Editing a nanobody against TsaE

The target was TsaE from Planctomycetaceae, a protein involved in making the tRNA modification threonylcarbamoyladenosine. The sequence used may cover only one domain of it. The site was a largely helical surface that mixes charged and hydrophobic side chains, together with the nearby C-terminal tail.

Target sequence: MLEKQLNTFLANELETLKAGRFLGMSCQEPLIVLLSGQLGAGKTTLTRGIVEGLGGVIDDVSSPTFTLIHEYQARLSVYHLDTYRLKTSAEFFELGVDELLESEAVVLIEWPELVSEYLPADRLEIEIFHQPENTRELTAQATGPTACRVLEKWRELLRDP

Starting nanobody (VHH): QVQLAETGGGLVQPGGARTLSCAASESVSSFNTTGWYRQAPGKPRELVAEIDSNGRKLYGDSLKGRFTISRDNAANTVNLQMNNLAPEDTALYYCNAVGERGGEYYNYWGQGTQVTVSS

Here is the predicted structure of the unmutated complex.
């Protein structure tokens, strides 16, 4: 039985990076990933991990808050979007995101709330919460068959001994 | 099936040193990463050190300078040299490896070896 939800504890920034690495290793086909969480919660660190797990170079991974879209080369192309500064969903579509969603890529969207209702239903929804002592809690939910396959593999890689 | 076997645990005096060794049933150089984690009672598991297929090493932040990971391809082991041990280092230490088999990635764990630093 495939569970559609995952919760895990992240002791520090390196654990956030490794969780992302395992997620990237779990991606064998195009996937939409929605990343929610407070400013500084670790969304960009998780993204660095995902790019690394897909076999990409992480030195250039940074928050696209001002540029709106970054592209990283890896086993699957990675489009990293940040909608925090957008005022309307119309601005989102003016970026040409529809073409990205149809491509053979992993599409990572930070601050997805404004646009989430306009995105395909099959996606992985991740939230990272600040916790005491500079730790984090990560929750994820898969909302379709591709996301469920990825989440199950990710859970297997994250499993404690 | 990949098997990982830890040796080298035990009781150590504060300030002491110890080397943990992890023997693998397959070539240690064939894994994407190999390394060591630890878990103290009531605490989350944490990364101690890892080494990737290219020899790049990563260490947990609080352990920098005291612990050294190395890979011995001839002995087919991954070793953790621990120096200046303190009671806070008391934990169950696990060997870990991540590798690709048949297009899928797998995370392998040893059974763990206990290191206890007397207080």
């Amino acid at each position: 039985m495939l569970e559609k939800q995952l919760n895990t504890f992240l002791a520090n920034e390196l654990e956030t990076l490794k969780a992302g690495r395992f997620l990237g290793m779990s991606c064998q086909e195009p996937l939409i990933v929605l990343l929610s969480g407070q400013l500084g919660a670790g969304k960009t660190t998780l993204t660095r991990g995902i790019v690394e797990g897909l076999g990409g170079v992480i030195d250039d991974v940074s928050s696209p808050t001002f540029t709106l879209i970054h592209e990283y080369q890896a086993r699957l192309s990675v489009y990293h979007l940040d909608t925090y500064r957008l005022k309307t969903s119309a601005e989102f579509f003016e970026l040409g995101v529809d073409e990205l969603l149809e491509s053979e890529a992993v599409v990572l969207i930070e601050w997805p709330e404004l646009v989430s209702e306009y995105l395909p239903a099959d996606r992985l929804e991740i939230e990272i919460f600040h916790q005491p002592e500079n730790t984090r809690e990560l929750t994820a939910q898969a909302t379709g068959p591709t996301a469920c396959r990825v989440l199950e593999k990710w859970r297997e890689l994250l499993r404690d001994p | 099936q990949v098997q990982l076997a830890e040796t080298g645990g035990g009781l150590v005096q504060p300030g002491g040193a110890r080397t943990l060794s992890c023997a693998a049933s397959e070539s240690v150089s064939s894994f994407n990463t190999t390394g060591w984690y630890r878990q103290a009672p009531g605490k989350p598991r944490e990364l101690v050190a890892e080494i990737d297929s290219n020899g790049r090493k990563l260490y947990g932040d609080s352990l920098k300078g005291r612990f050294t990971i190395s890979r011995d391809n001839a002995a087919n082991t991954v070793n953790l040299q621990m120096n200046n041990l303190a009671p806070e280092d008391t934990a169950l230490y696990y060997c870990n490896a991540v590798g690709e088999r048949g297009g899928e990635y797998y995370n392998y764990w040893g059974q763990g070896t206990q290191v206890t630093v007397s207080s």

Every structure and outcome here was computed, and none was measured in an assay. Residues are numbered sequentially along each chain, without an antibody numbering scheme.

In the starting model, the binder's CDR2 met the charged side of the site, with E50 paired to target K18 and R21, and R56 to target E52. In CDR3, V98, Y105 and N107 covered a hydrophobic patch formed by target F22, M25 and L157. The binder's framework also took part, with Y37 and L47 against the helix carrying target K18, and R45, Y94 and W109 against the tail. Each round edited the best design so far and was compared with it.

1. Y105L, in CDR3, was predicted to impair binding severely. The tyrosine had rested against target M25 and L157 and made a backbone hydrogen bond to target K153. With leucine, the nanobody could not be placed reliably on the target, which suggests that this design depended on the larger aromatic side chain. The starting design was retained.

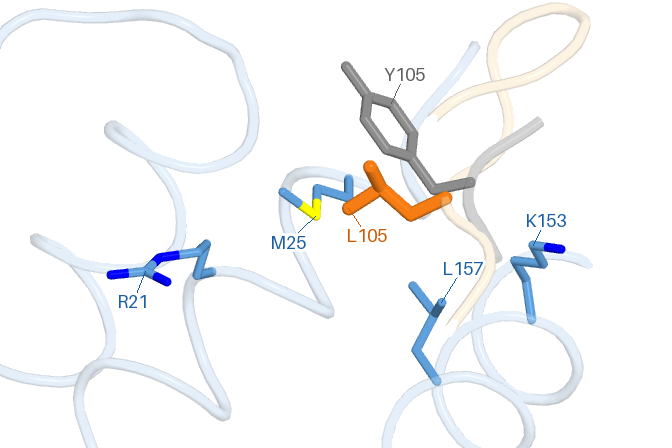
Y105L is laid onto the earlier pose near target R21, M25, K153 and L157, with the old side chain gray, the new one orange and target residues blue. Here and below, any dashes link polar atoms that lie close in one sampled model; the discussion ignores those that don't recur across predictions.

2. Y59M, in CDR2, ranked about the same as the starting design and was not kept. Tyrosine and methionine each only grazed target L14, so the position probably contributed little. Elsewhere, binder L58 gained contact with target L14, while binder R56 lost its salt bridge to target E52.

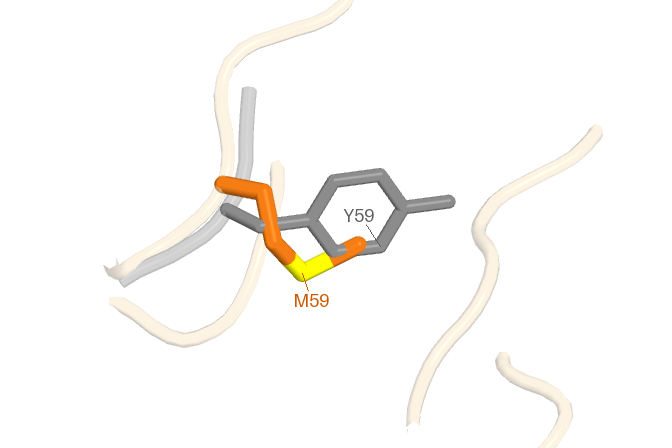
Y59M is shown with no target residue near enough to draw.

3. N107S, in CDR3, had a strongly negative predicted effect and was discarded. The asparagine had lain against target L157 and hydrogen-bonded to its backbone, whereas the variant had no dependable binding pose. Serine is also polar, but it may have been too short to reach that backbone.

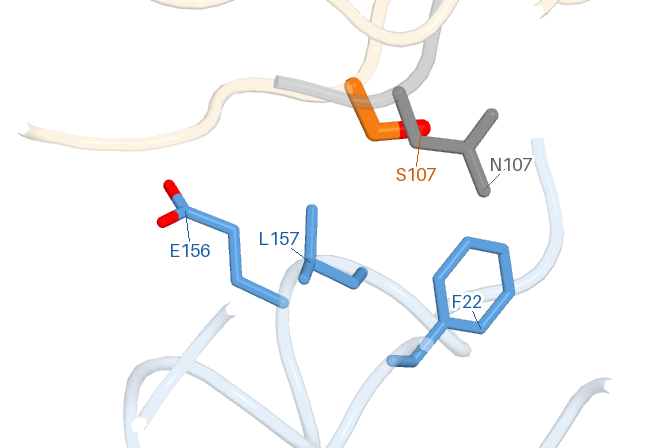
N107S is shown beside target F22, E156 and L157.

4. F31L/T33W/K57P ranked worse, and the starting design stayed. In CDR1, T33 had only brushed target R21, while the larger tryptophan spread across target R21, M25 and E52. Positions 31 in CDR1 and 57 in CDR2 had no lasting target contact before or after. Binder L58 gained contact with target L14, but binder R45 and Y94 lost packing against the tail, and binder Y105 lost its hydrogen bond to target K153. Proline may have strained the CDR2 backbone, although this round did not separate the edits.

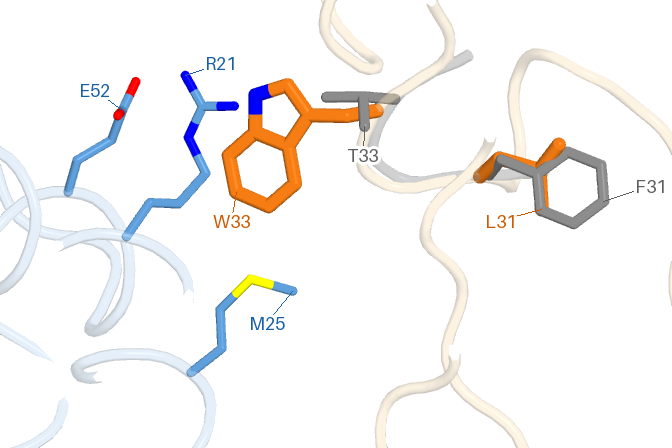
T33W and F31L are shown with target R21, M25 and E52.

5. Y105H ranked far worse and was dropped. The tyrosine's contacts with target M25, K153 and L157 gave way to an uncertain pose. Histidine keeps an aromatic ring but is smaller and more polar, so it was probably a poor cover for the hydrophobic patch.

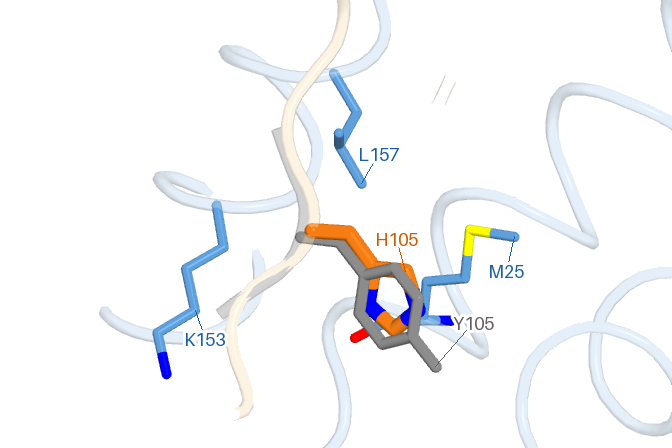
Y105H is shown near target M25, K153 and L157.

6. E50D/Y105E/N107L was predicted to impair binding greatly and was not carried forward. The edits shortened the acid that reached target K18 and R21, put a charge beside target M25 and L157, and removed the amide that bonded to the backbone of target L157. No reliable pose emerged, and any of these changes could have been responsible.

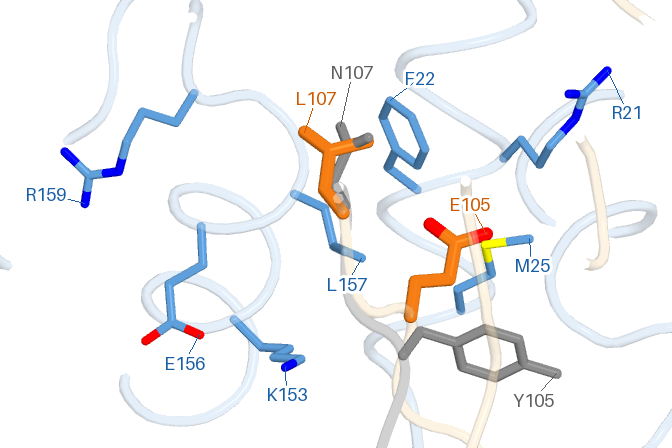
Y105E and N107L are laid onto the earlier pose among target residues including F22, M25, K153 and L157.

7. T33W/Y59M/V98T ranked better and became the best design so far. Where T33 had hardly reached target R21, W33 lay against target R21 and E52 and hydrogen-bonded to the latter. An indole suits such a spot, offering a flat face to arginine and an NH to glutamate. In CDR3, T98 gave up the valine's packing with target F22 and M25 and only skimmed target K18 and R21, while M59 stayed at the margin. The pose shifted: binder L47 gained a backbone hydrogen bond to target N12, binder R56 moved from target E52 to I58 and D59, and binder R45 let go of target D160. The gain belonged to the combination, since T33W had also been part of a set that ranked worse and Y59M alone had been neutral.

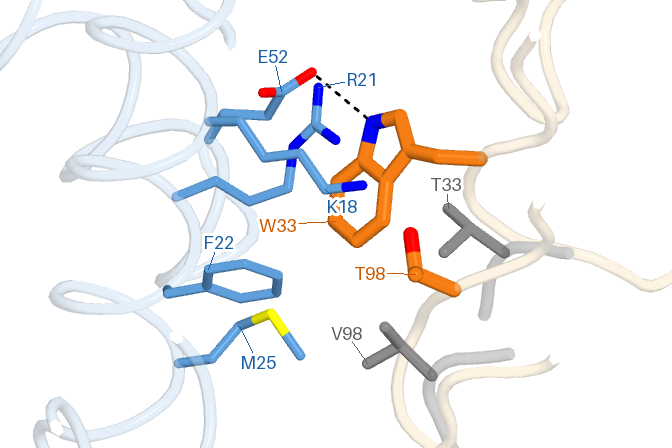
T33W and V98T are shown with target K18, R21, F22, M25 and E52.

8. T98A/E100W/Y105L, all in CDR3, had a large negative predicted effect, so the round 7 design stood. Binder E100 and Y105 had both leaned on target M25, with Y105 also covering target L157, and T98 had sat near target K18 and R21. The variant could not be positioned with confidence. Removing a hydroxyl and redistributing so much bulk may have reshaped the loop, but no single edit could be blamed.

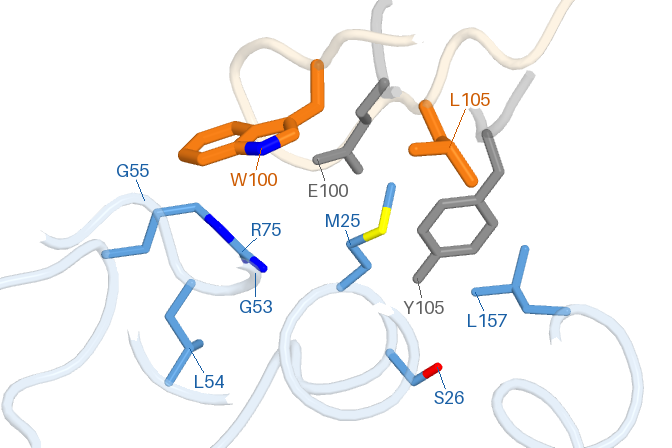
Y105L and E100W are shown with target residues including M25, S26, R75 and L157.

9. F31L, in CDR1, was predicted to improve binding and was kept. Neither phenylalanine nor leucine held a steady contact with the target. Elsewhere, binder E50 gained a salt bridge to target K18, while binder R56 lost its bridge to target D59 and binder W109 lost a hydrogen bond to the backbone of target P161. These contacts do not clearly explain the gain, which may have come indirectly through the shape of CDR1.

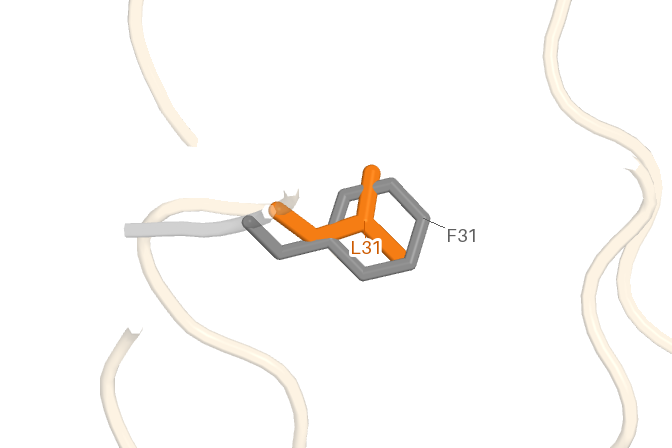
F31L is shown with no target residue within drawing range.

10. T98N ranked far worse and was rejected. Like threonine, asparagine touched target F22, and it added a hydrogen bond to target R21. Binder Y37, Y105 and N107 also gained contacts, while binder L47 lost its packing against target E15. The longer side chain may have disturbed the seating of the framework, and the added contacts were a poor guide to the outcome.

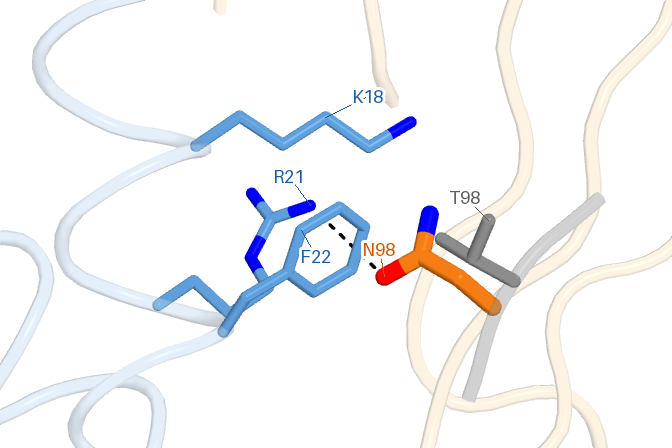
T98N is shown beside target K18, R21 and F22.

11. Y105L, made this time on the round 9 design, had a positive predicted effect and was carried forward. Leucine kept the tyrosine's packing with target M25 and L157 but not its hydrogen bond to the M25 backbone. Binder N107 gained a hydrogen bond to the backbone of target L157, and binder E50 settled against target K18. Binder W33 lost its hydrogen bond to target E52, but binder D52 no longer sat close to that like-charged residue. The same edit had ranked far worse alone in round 1 and with other edits in round 8. Leucine suits a hydrophobic patch, but it apparently fitted here only in the setting created by the edits kept so far.

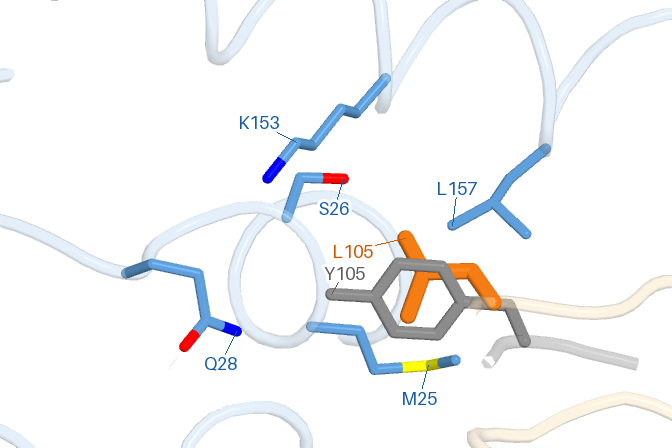
Y105L is shown with target M25, S26, Q28, K153 and L157.

12. T98V, a return to the starting residue, was predicted to impair binding sharply, and T98 stayed. Valine kept the contact with target F22 and added target M25, and binder Y37 and N107 gained packing too. However, binder L47 lost its backbone hydrogen bond to target N12 and its packing against target L14 and E15. As in round 10, more contact at position 98 came with less at L47, suggesting that threonine let CDR3 and the framework fit at the same time.

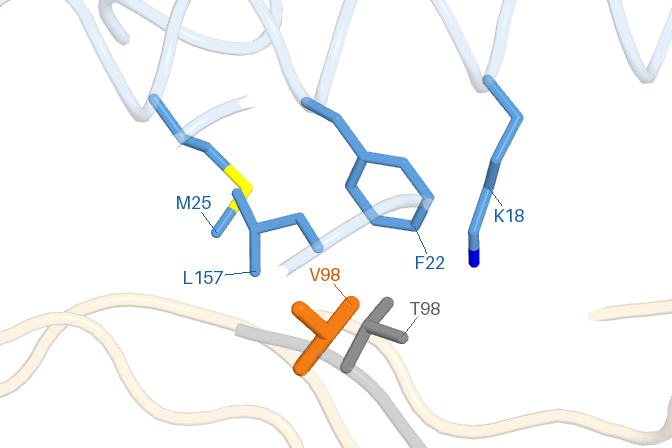
T98V is shown near target K18, F22, M25 and L157.

13. N96Y, at the base of CDR3, ranked far worse and was set aside. The asparagine had hydrogen-bonded to target K18, and with tyrosine no trustworthy pose was found. The ring probably crowded a lysine already surrounded by binder Y37, L47 and E50.

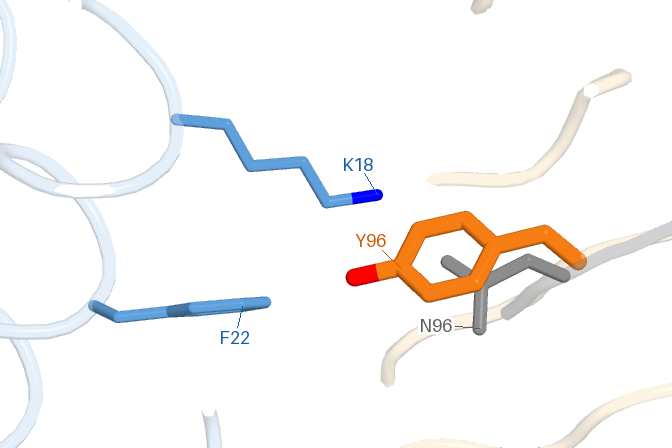
N96Y is laid onto the earlier pose beside target K18 and F22.

14. E50I, in CDR2, had a strongly negative predicted effect and was not adopted. The glutamate had lain along target K18 and formed salt bridges with both it and target R21, whereas the variant's placement was uncertain. Isoleucine cannot pair with either charge, and it likely left both poorly compensated within the interface.

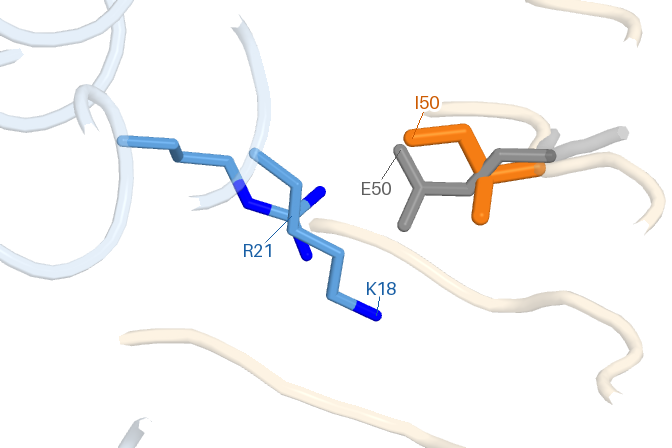
E50I is shown with target K18 and R21.

15. N107I was predicted to impair binding heavily, leaving the best design so far unchanged. The asparagine had hydrogen-bonded to the backbone of target L157, which an isoleucine side chain cannot do, and the variant lacked a convincing pose. Together with serine in round 3, this suggested that the position needed both the reach and the polarity of the amide.

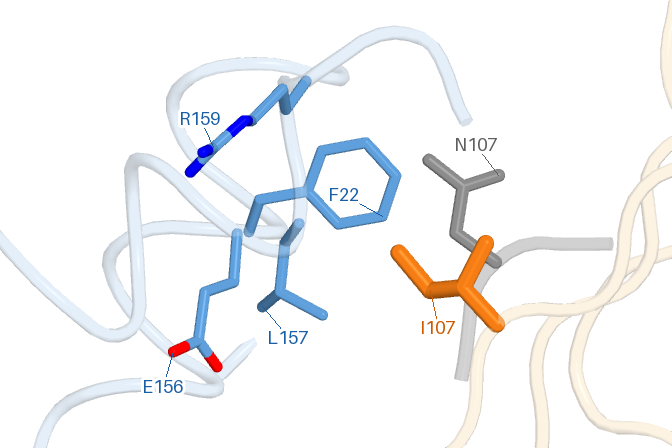
N107I is shown near target F22, E156, L157 and R159.

The best design overall came from round 11 and carried F31L/T33W/Y59M/V98T/Y105L. It ranked far better than the starting nanobody, and its interface was predicted with confidence.

Final nanobody: QVQLAETGGGLVQPGGARTLSCAASESVSSLNWTGWYRQAPGKPRELVAEIDSNGRKLMGDSLKGRFTISRDNAANTVNLQMNNLAPEDTALYYCNATGERGGELYNYWGQGTQVTVSS

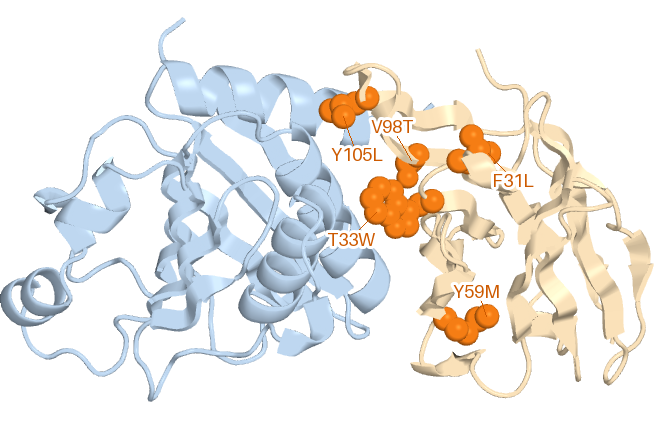
The whole final complex is shown with the target pale blue, the binder pale orange and the side chains that differ from the start as orange spheres.

Against this target, the predictions favored a binder that gave target K18 and R21 polar partners. Binder E50 paired with both, while binder Y37 and N96 hydrogen-bonded to the lysine. Binder W33 covered target R21, M25 and E52, although its benefit was never isolated. At the hydrophobic patch, the preferred binder residues were a small, polar threonine at 98 against target F22, a hydrophobic side chain at 105 against target M25 and L157, and asparagine at 107 for the L157 backbone. Tyrosine was favored at 105 in the starting design, and leucine only after the other edits were in place.

The modelled interface also rested on the framework, with binder L47 along target N12, L14, E15 and K18, and binder R45 and W109 on the tail. Away from direct contact, leucine was preferred to phenylalanine at binder position 31. In the binder, the predictions argued against a hydrophobic replacement at 50 or 107, a shorter side chain at 107, a bulky ring at 96, a more polar residue at 105, and edits at 98 that added local contact while loosening L47.